Side-chain substitutions in a nanobody against Corynebacterium Fic

The target was the cell filamentation protein Fic from Corynebacterium, or possibly one domain of it. The site was a helical surface on which hydrophobic side chains lay beside polar and acidic ones. All structures and effects on binding described here were computed rather than measured.

Target sequence: MSVEHLLLIAREFCRLYRVRIVSFAALAAAAGASTASVEGIPIYGTRQESAAALENVLRAVPALNAKNEEFAHFCAQVYLSVTEVM

Starting nanobody, numbered sequentially rather than by an antibody scheme: QVQLVESGGALVQPGGSLRLSCAASGFTSGIIARRWYRQAPGKEREWVAGMQLILGLISYEDSVKGRFTISRDDARNTVYLQMNSLKPEDTAVYYCNVRTDTRYWGQGTQVTVSS

Modelled complex:
């Protein structure tokens, strides 16, 4: 998940649930964690693991002024929705 | 309380066009994606087209690309599938799908392409 995509998700969540972004660094950290790799080999072997990494960082490092647990889950679900075709 | 209602399925000739509709109501959770699937007799259900609403992404299965177009009407909470240049192999029951934190399915609308 790119930082740009995560910012778009955060903006939409904030519009829907009337909250604000208070830490762009938290968003960048979560995006980085979800796409982590070593020498071009992804650290996470499944989409589910990457979604969990994204969710875990957003829960641990709040990006919003409120509703960070709901936001973390929302982001994971949006991530999974992009790669689902079945 | 949640409802998905597909409409617009019909019998059409090869080369014809058809527009399917999927009206959604009763959703309290944020809708993340709206998708179309189809199932031909004796085959597994397959994904056809999707609109990821949060990121504004639209995608299509390769065999329908260039012929089918997904679109939305926010005022009516409705998603459309415009199907052009229809072929006999497009014959199937078409299902709409709504993705929230879970998934919801409509009951389907029959599309038949034959002479």
């Amino acid at each position: 998940m790119s930082v740009e995509h995560l910012l778009l998700i955060a903006r939409e969540f904030c519009r829907l649930y009337r909250v604000r972004i208070v830490s762009f660094a938290a968003l960048a950290a979560a995006a980085g964690a979800s796409t982590a790799s070593v020498e071009g080999i992804p650290i996470y072997g499944t989409r589910q693991e990457s979604a969990a990494a994204l969710e875990n960082v957003l829960r641990a490092v709040p990006a919003l002024n409120a509703k960070n647990e709901e936001f973390a889950h929302f982001c994971a679900q949006v991530y999974l929705s992009v790669t689902e075709v079945m | 309380q949640v409802q998905l209602v597909e409409s617009g399925g019909a019998l059409v000739q090869p080369g014809g066009s058809l527009r399917l509709s999927c009206a959604a109501s009763g959703f309290t959770s944020g809708i993340i994606a709206r998708r179309w699937y189809r199932q031909a007799p004796g085959k597994e259900r397959e994904w056809v087209a999707g609109m990821q609403l949060i990121l504004g992404l639209i995608s299509y299965e390769d065999s329908v690309k260039g012929r089918f177009t997904i679109s939305r009407d926010d005022a009516r909470n409705t998603v459309y599938l415009q199907m052009n240049s229809l072929k006999p192999e497009d014959t199937a029951v078409y299902y709409c799908n709504v993705r929230t934190d879970t998934r919801y399915w409509g009951q389907g609308t029959q599309v038949t392409v034959s002479s």

Each trial modified the best design so far, called the reference, and was compared with it.

Trial 1 made R35G in CDR1, where the arginine formed a salt bridge with target E84 and a hydrogen bond to the backbone of target S81. Predicted affinity diminished. The variant could not be placed reliably on the target, plausibly because glycine has no side chain to supply either interaction.

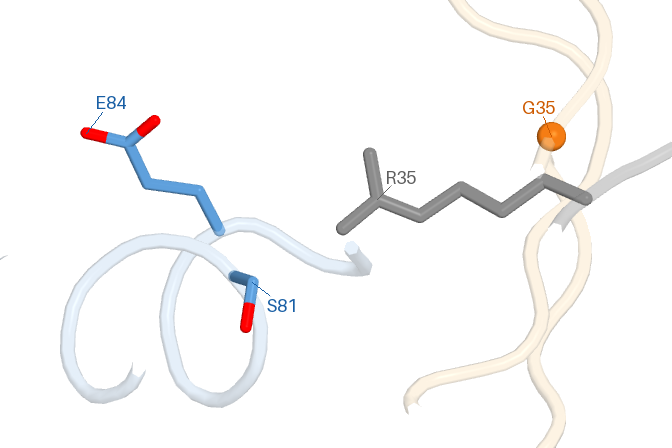
R35G is shown near target S81 and E84, with the old side chain in gray, the new residue in orange and target residues in blue. Here and below, any dashes link polar atoms that lie close in one sampled model; the text counts only contacts that most of the models share.

Trial 2 made R35P+L55A, changing the same arginine along with a CDR2 leucine that rested against target H5 and L8. Modelled engagement of the target waned sharply, and no dependable complex emerged. Proline removes the charge and constrains the backbone, while alanine offers less hydrophobic surface, so either could have contributed.

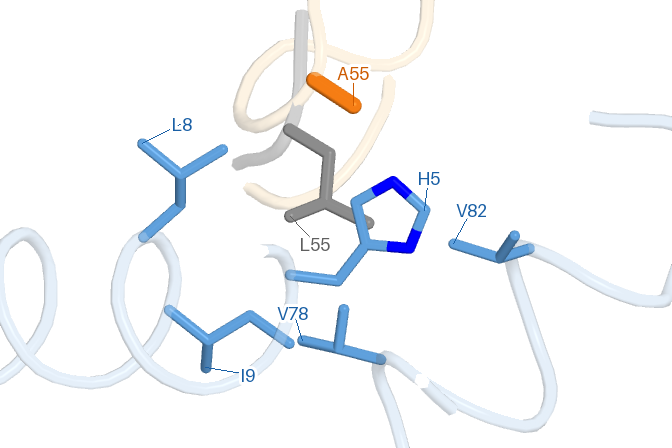
L55A is shown with target H5, L8, I9, V78 and V82.

Trial 3 changed only the leucine beside target H5 and L8, through L55K. This left a weaker predicted binder with an uncertain orientation. A charged amine probably suited this largely hydrophobic patch poorly.

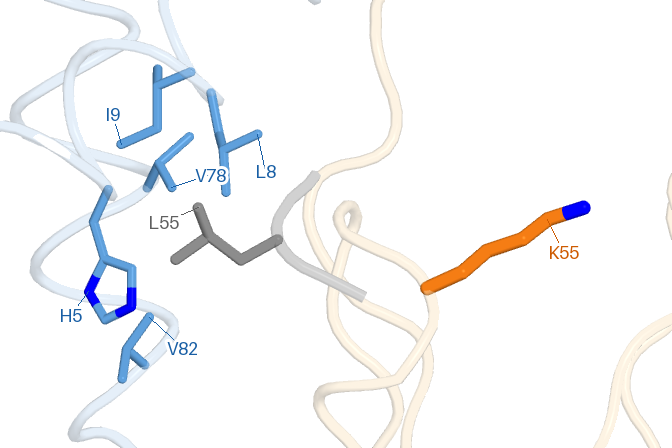
L55K is overlaid on the earlier design's pose near target H5, L8 and I9.

Trial 4 made I32E+L55A, again shortening the leucine and also replacing a CDR1 isoleucine that lay against target F74, Q77 and V78. The nanobody was predicted to bind worse, and its placement was unresolved. Burying a carboxylate beside nonpolar groups is usually costly, although that effect could not be separated from the loss of leucine.

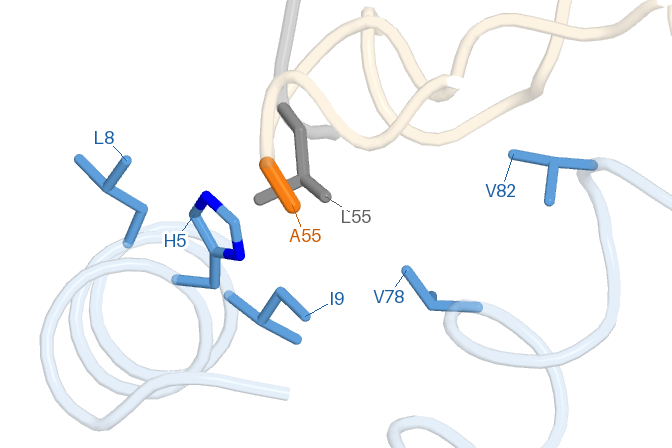
L55A is shown facing target H5, L8, I9, V78 and V82.

Trial 5 introduced L55M at the contact with target H5 and L8. The calculation marked it as likely detrimental to binding and gave no trustworthy arrangement. Since methionine is also hydrophobic, the result suggested that leucine's compact, branched shape mattered too.

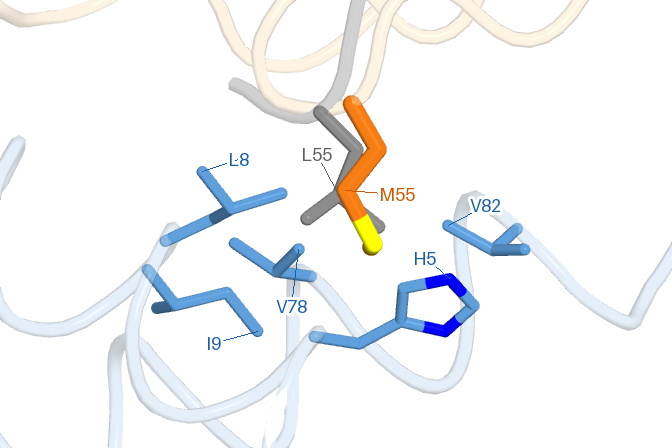
L55M is shown beside target H5, L8 and I9.

Trial 6 made R35L+R103G, replacing arginines in CDR1 and CDR3 that each formed a salt bridge with target E84. Computed affinity fell, and the binding geometry was uncertain. Losing positive charge around the glutamate was a plausible cause, but the pair did not reveal each arginine's share.

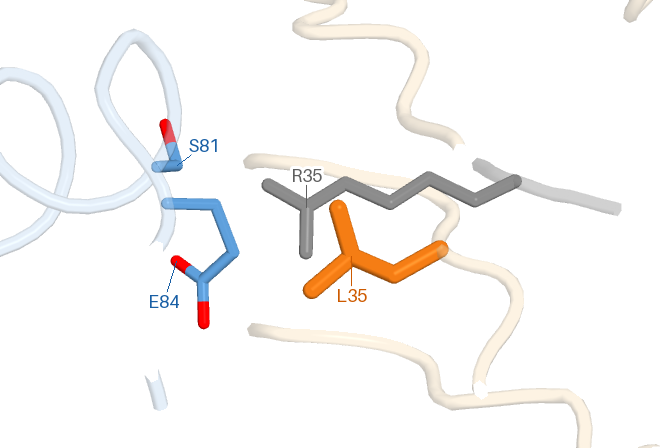
R35L is shown with target S81 and E84.

Trial 7 made Q52N+L55F in CDR2. The glutamine had hydrogen-bonded to target S81 and touched V82, while the leucine met target H5 and L8. Predicted engagement intensified, and this variant became the reference. Binder N52 only grazed target S81 and V82, whereas F55 spread across target H5, L8, I9, V78 and V82. The broader packing was a tempting explanation, but this trial alone could credit neither substitution.

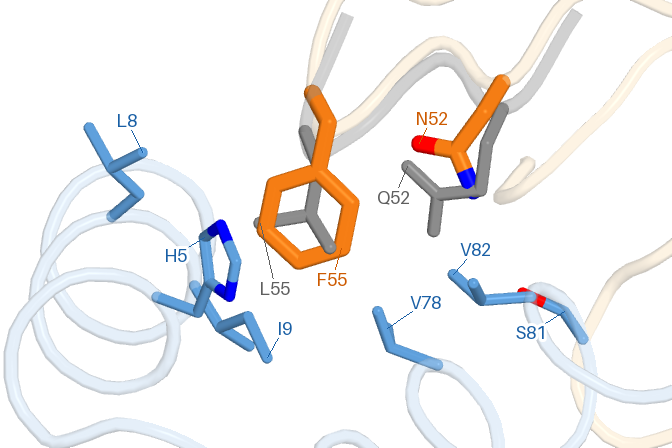
Q52N+L55F is shown among target H5, L8, I9, V78, S81 and V82.

Trial 8 made R99Y in CDR3, where the arginine hydrogen-bonded to target Q77 and paired with target E84. The substitution left a much weaker predicted binder with no settled position. Tyrosine can donate a hydrogen bond, but its neutral, rigid ring probably could not replace a long, charged side chain.

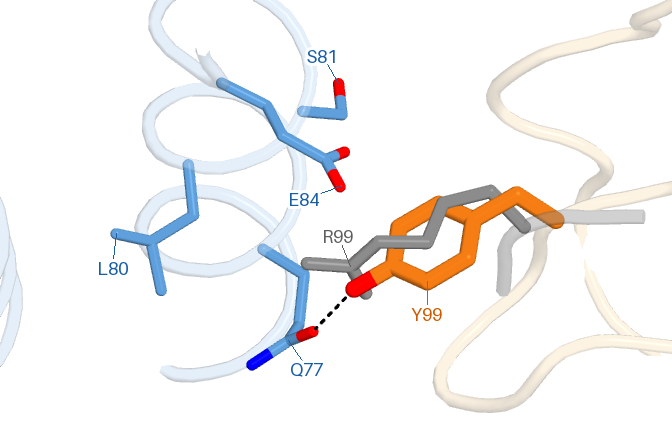
R99Y is shown with target Q77, L80, S81 and E84.

Trial 9 made R99T at the same link to target Q77 and E84. The nanobody was expected to bind far worse, and again no reliable complex was obtained. Similar losses with a large and a small neutral residue pointed to a need for arginine's charge and reach.

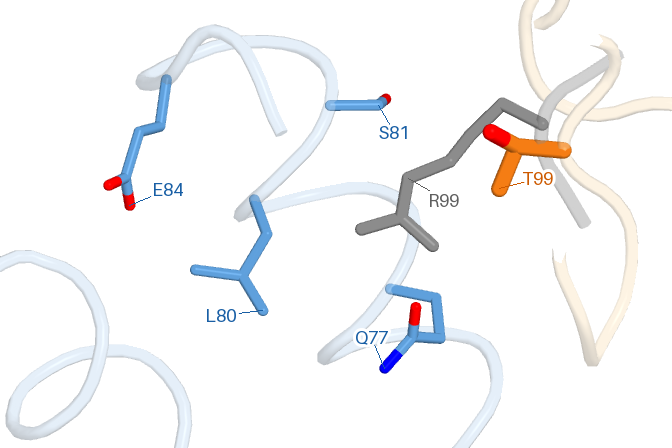
R99T is shown with target Q77, L80, S81 and E84.

Trial 10 made F55L, returning to leucine where the ring had covered target H5, L8, I9, V78 and V82. The change was predicted to benefit binding and was kept. Leucine contacted target H5, I9 and V78. Elsewhere, binder R35 gained packing against target E84, binder G30 lost a backbone hydrogen bond to target Y17, and binder I32 lost contact with target F74. The smaller side chain may have let the interface seat more comfortably. The reference now differed from the start only by Q52N, which implied that asparagine accounted for the gain in trial 7.

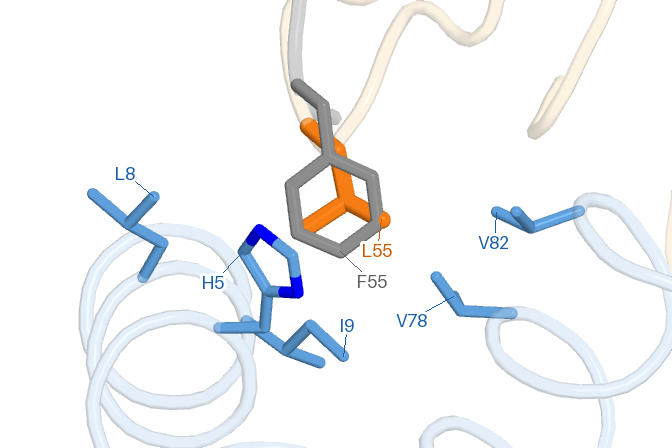
F55L is shown with target H5, L8, I9, V78 and V82.

Trial 11 made I32Y, where the isoleucine now touched target Q77 and V78. Predicted affinity dropped steeply, and the nanobody could not be positioned with confidence. The bulky phenol probably crowded a space suited to a compact aliphatic group.

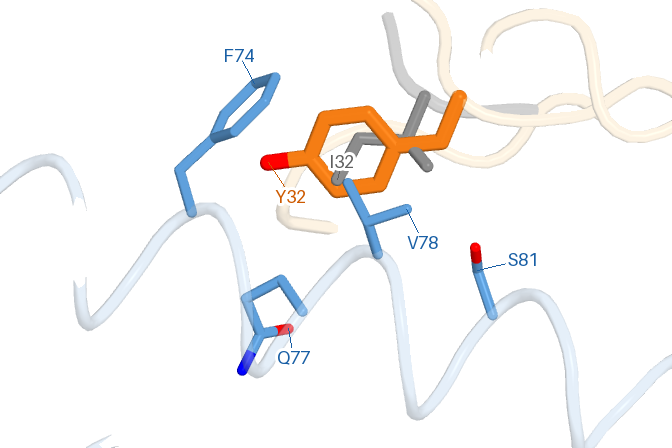
I32Y is shown with target F74, Q77, V78 and S81.

Trial 12 made R34M at a CDR1 position with no consistent target contact. Modelled engagement persisted essentially unchanged, so the reference kept its arginine. Methionine likewise made no lasting contact, which probably explained the tolerance.

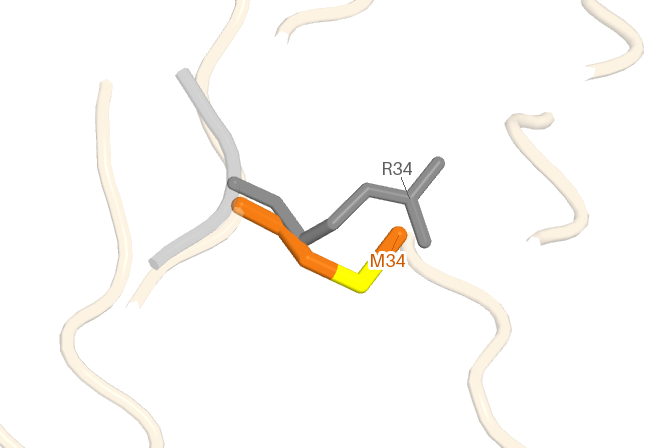
R34M is shown with no target residue close enough to draw.

Trial 13 made S29G+N52Q. The CDR1 serine had no regular partner on the target, while the asparagine hydrogen-bonded to target S81. The pair left a weaker predicted binder. G29 stayed out of contact and Q52 kept the hydrogen bond, but binder L57 gained contact with target V82 and binder R35 lost its packing against target V85. Together with trial 10, this suggested that the shorter amide gave a better fit, although glycine might also have contributed.

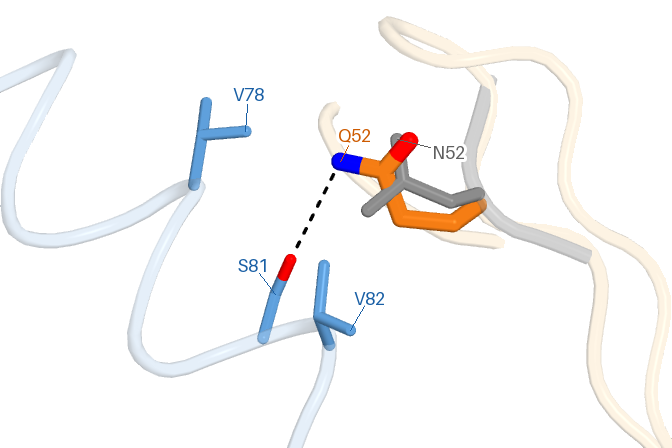
N52Q is shown with target V78, S81 and V82.

Trial 14 introduced I32H at the contact with target Q77 and V78. The nanobody was computed to bind much worse. Histidine lay against target F74 and V78 and no longer packed against Q77. Binder N52 and L55 picked up target V82 and L8 respectively, while binder R35 lost target V85. As with tyrosine, a polar ring seemed a poor replacement for isoleucine, despite the new contacts nearby.

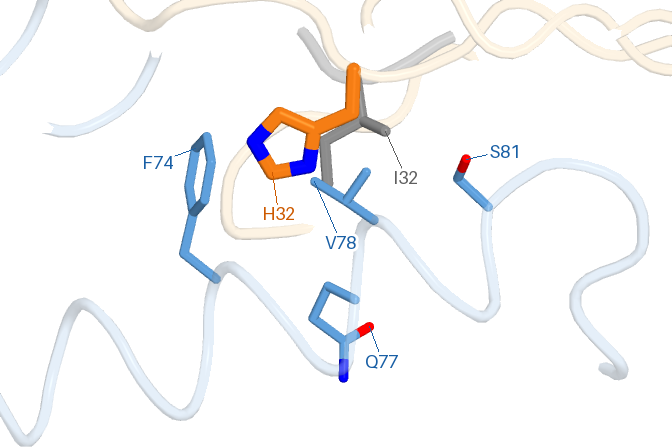
I32H is shown with target F74, Q77, V78 and S81.

Trial 15 made D101E in CDR3, where the aspartate only brushed target H73 and Q77. The substitution was predicted to be about neutral for binding and was not kept. The longer glutamate reached target H73, packing against it and forming a hydrogen bond. The cost of ordering and desolvating the side chain may have offset those gains.

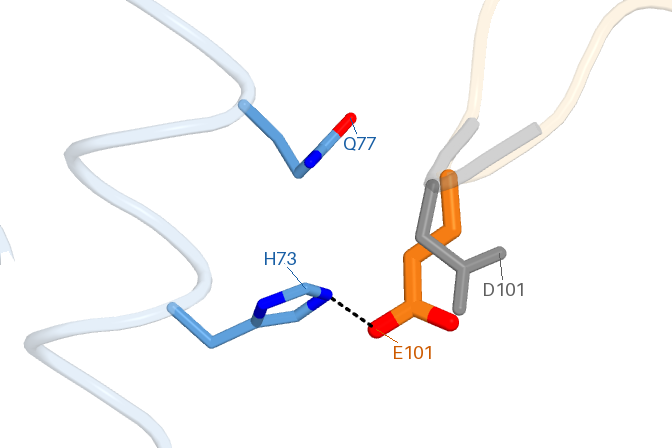
D101E is shown with target H73 and Q77.

Trial 16 made R103N, replacing a CDR3 arginine that formed a salt bridge with target E84. Predicted affinity improved, and the variant became the reference. Asparagine scarcely reached that glutamate, so the contacts did not explain the gain. With binder R35 and R99 already serving target E84, a further positive charge may have added more repulsion than attraction.

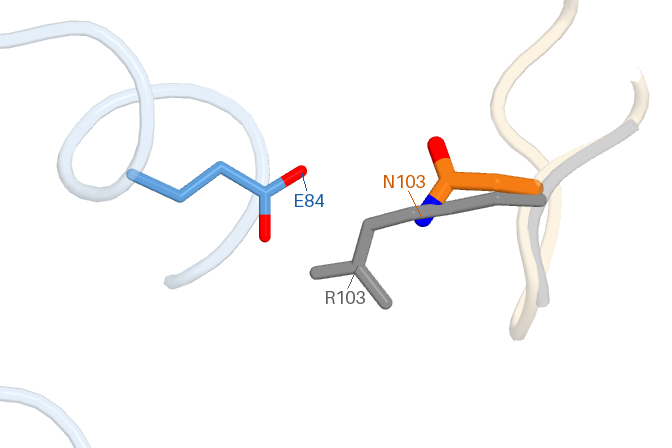
R103N is shown with target E84.

Trial 17 made S29A+I32S in CDR1, where the serine lightly touched target Y17 and the isoleucine sat against target Q77 and V78. Computed engagement waned greatly, leaving no credible binding geometry. Lost hydrophobic packing at binder position 32 would fit the earlier results there, although the alanine's effect was not isolated.

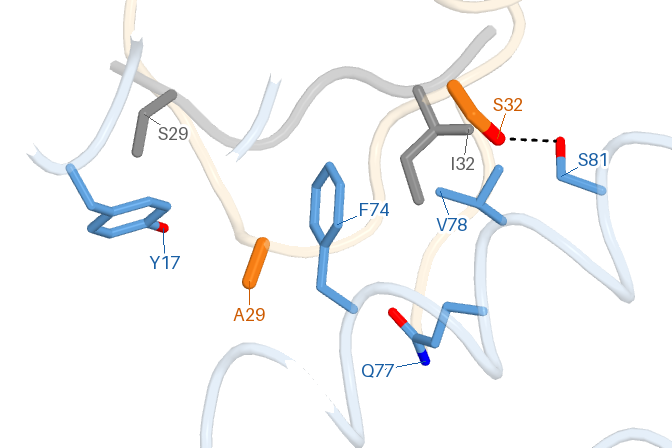
S29A+I32S is shown with target Y17, F74, Q77, V78 and S81.

Trial 18 made S29G+G30T, replacing the serine that skimmed target Y17 and a neighboring glycine with no stable target contact. The pair left a stronger predicted binder and was kept. G29 made no persistent contact, but T30 hydrogen-bonded to target Y17 and packed against target F74. Threonine's hydroxyl and methyl groups plausibly suited this aromatic edge, while glycine may have helped the loop adjust; their contributions were not separated.

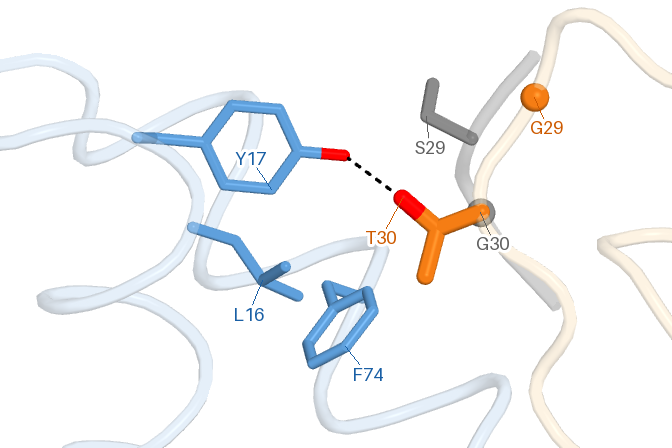
S29G+G30T is shown with target L16, Y17 and F74.

The best design overall carried S29G+G30T+Q52N+R103N. It was predicted to bind far better than the starting nanobody, and its interface was modelled with confidence.

Final sequence: QVQLVESGGALVQPGGSLRLSCAASGFTGTIIARRWYRQAPGKEREWVAGMNLILGLISYEDSVKGRFTISRDDARNTVYLQMNSLKPEDTAVYYCNVRTDTNYWGQGTQVTVSS

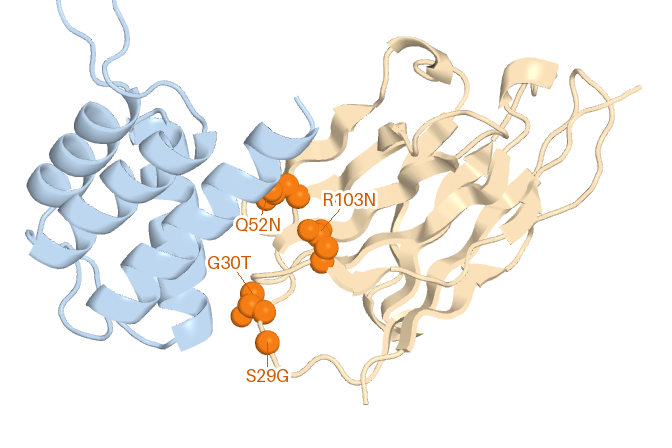
The whole final complex is shown with the target in pale blue, the binder in pale orange and side chains that differ from the start as orange spheres.

The predictions favored branched aliphatic side chains over the hydrophobic part of this target. Binder I32 met target Q77 and V78, binder L55 met target H5, I9 and V78, and binder I54, which was never varied, covered target I9, E12, F74 and V78. On the polar side they favored arginines at binder positions 35 and 99, both paired with target E84, and a short amide at binder position 52 for target S81. At the margins they preferred asparagine to arginine at binder position 103, and glycine followed by threonine at positions 29 and 30, near target Y17 and F74.

They argued against polar rings at binder position 32, against lysine, methionine or phenylalanine in place of L55, and against giving up R35 or R99. Added contacts did not by themselves mean stronger predicted binding; the better guide was whether a side chain's size, shape and charge suited its surroundings.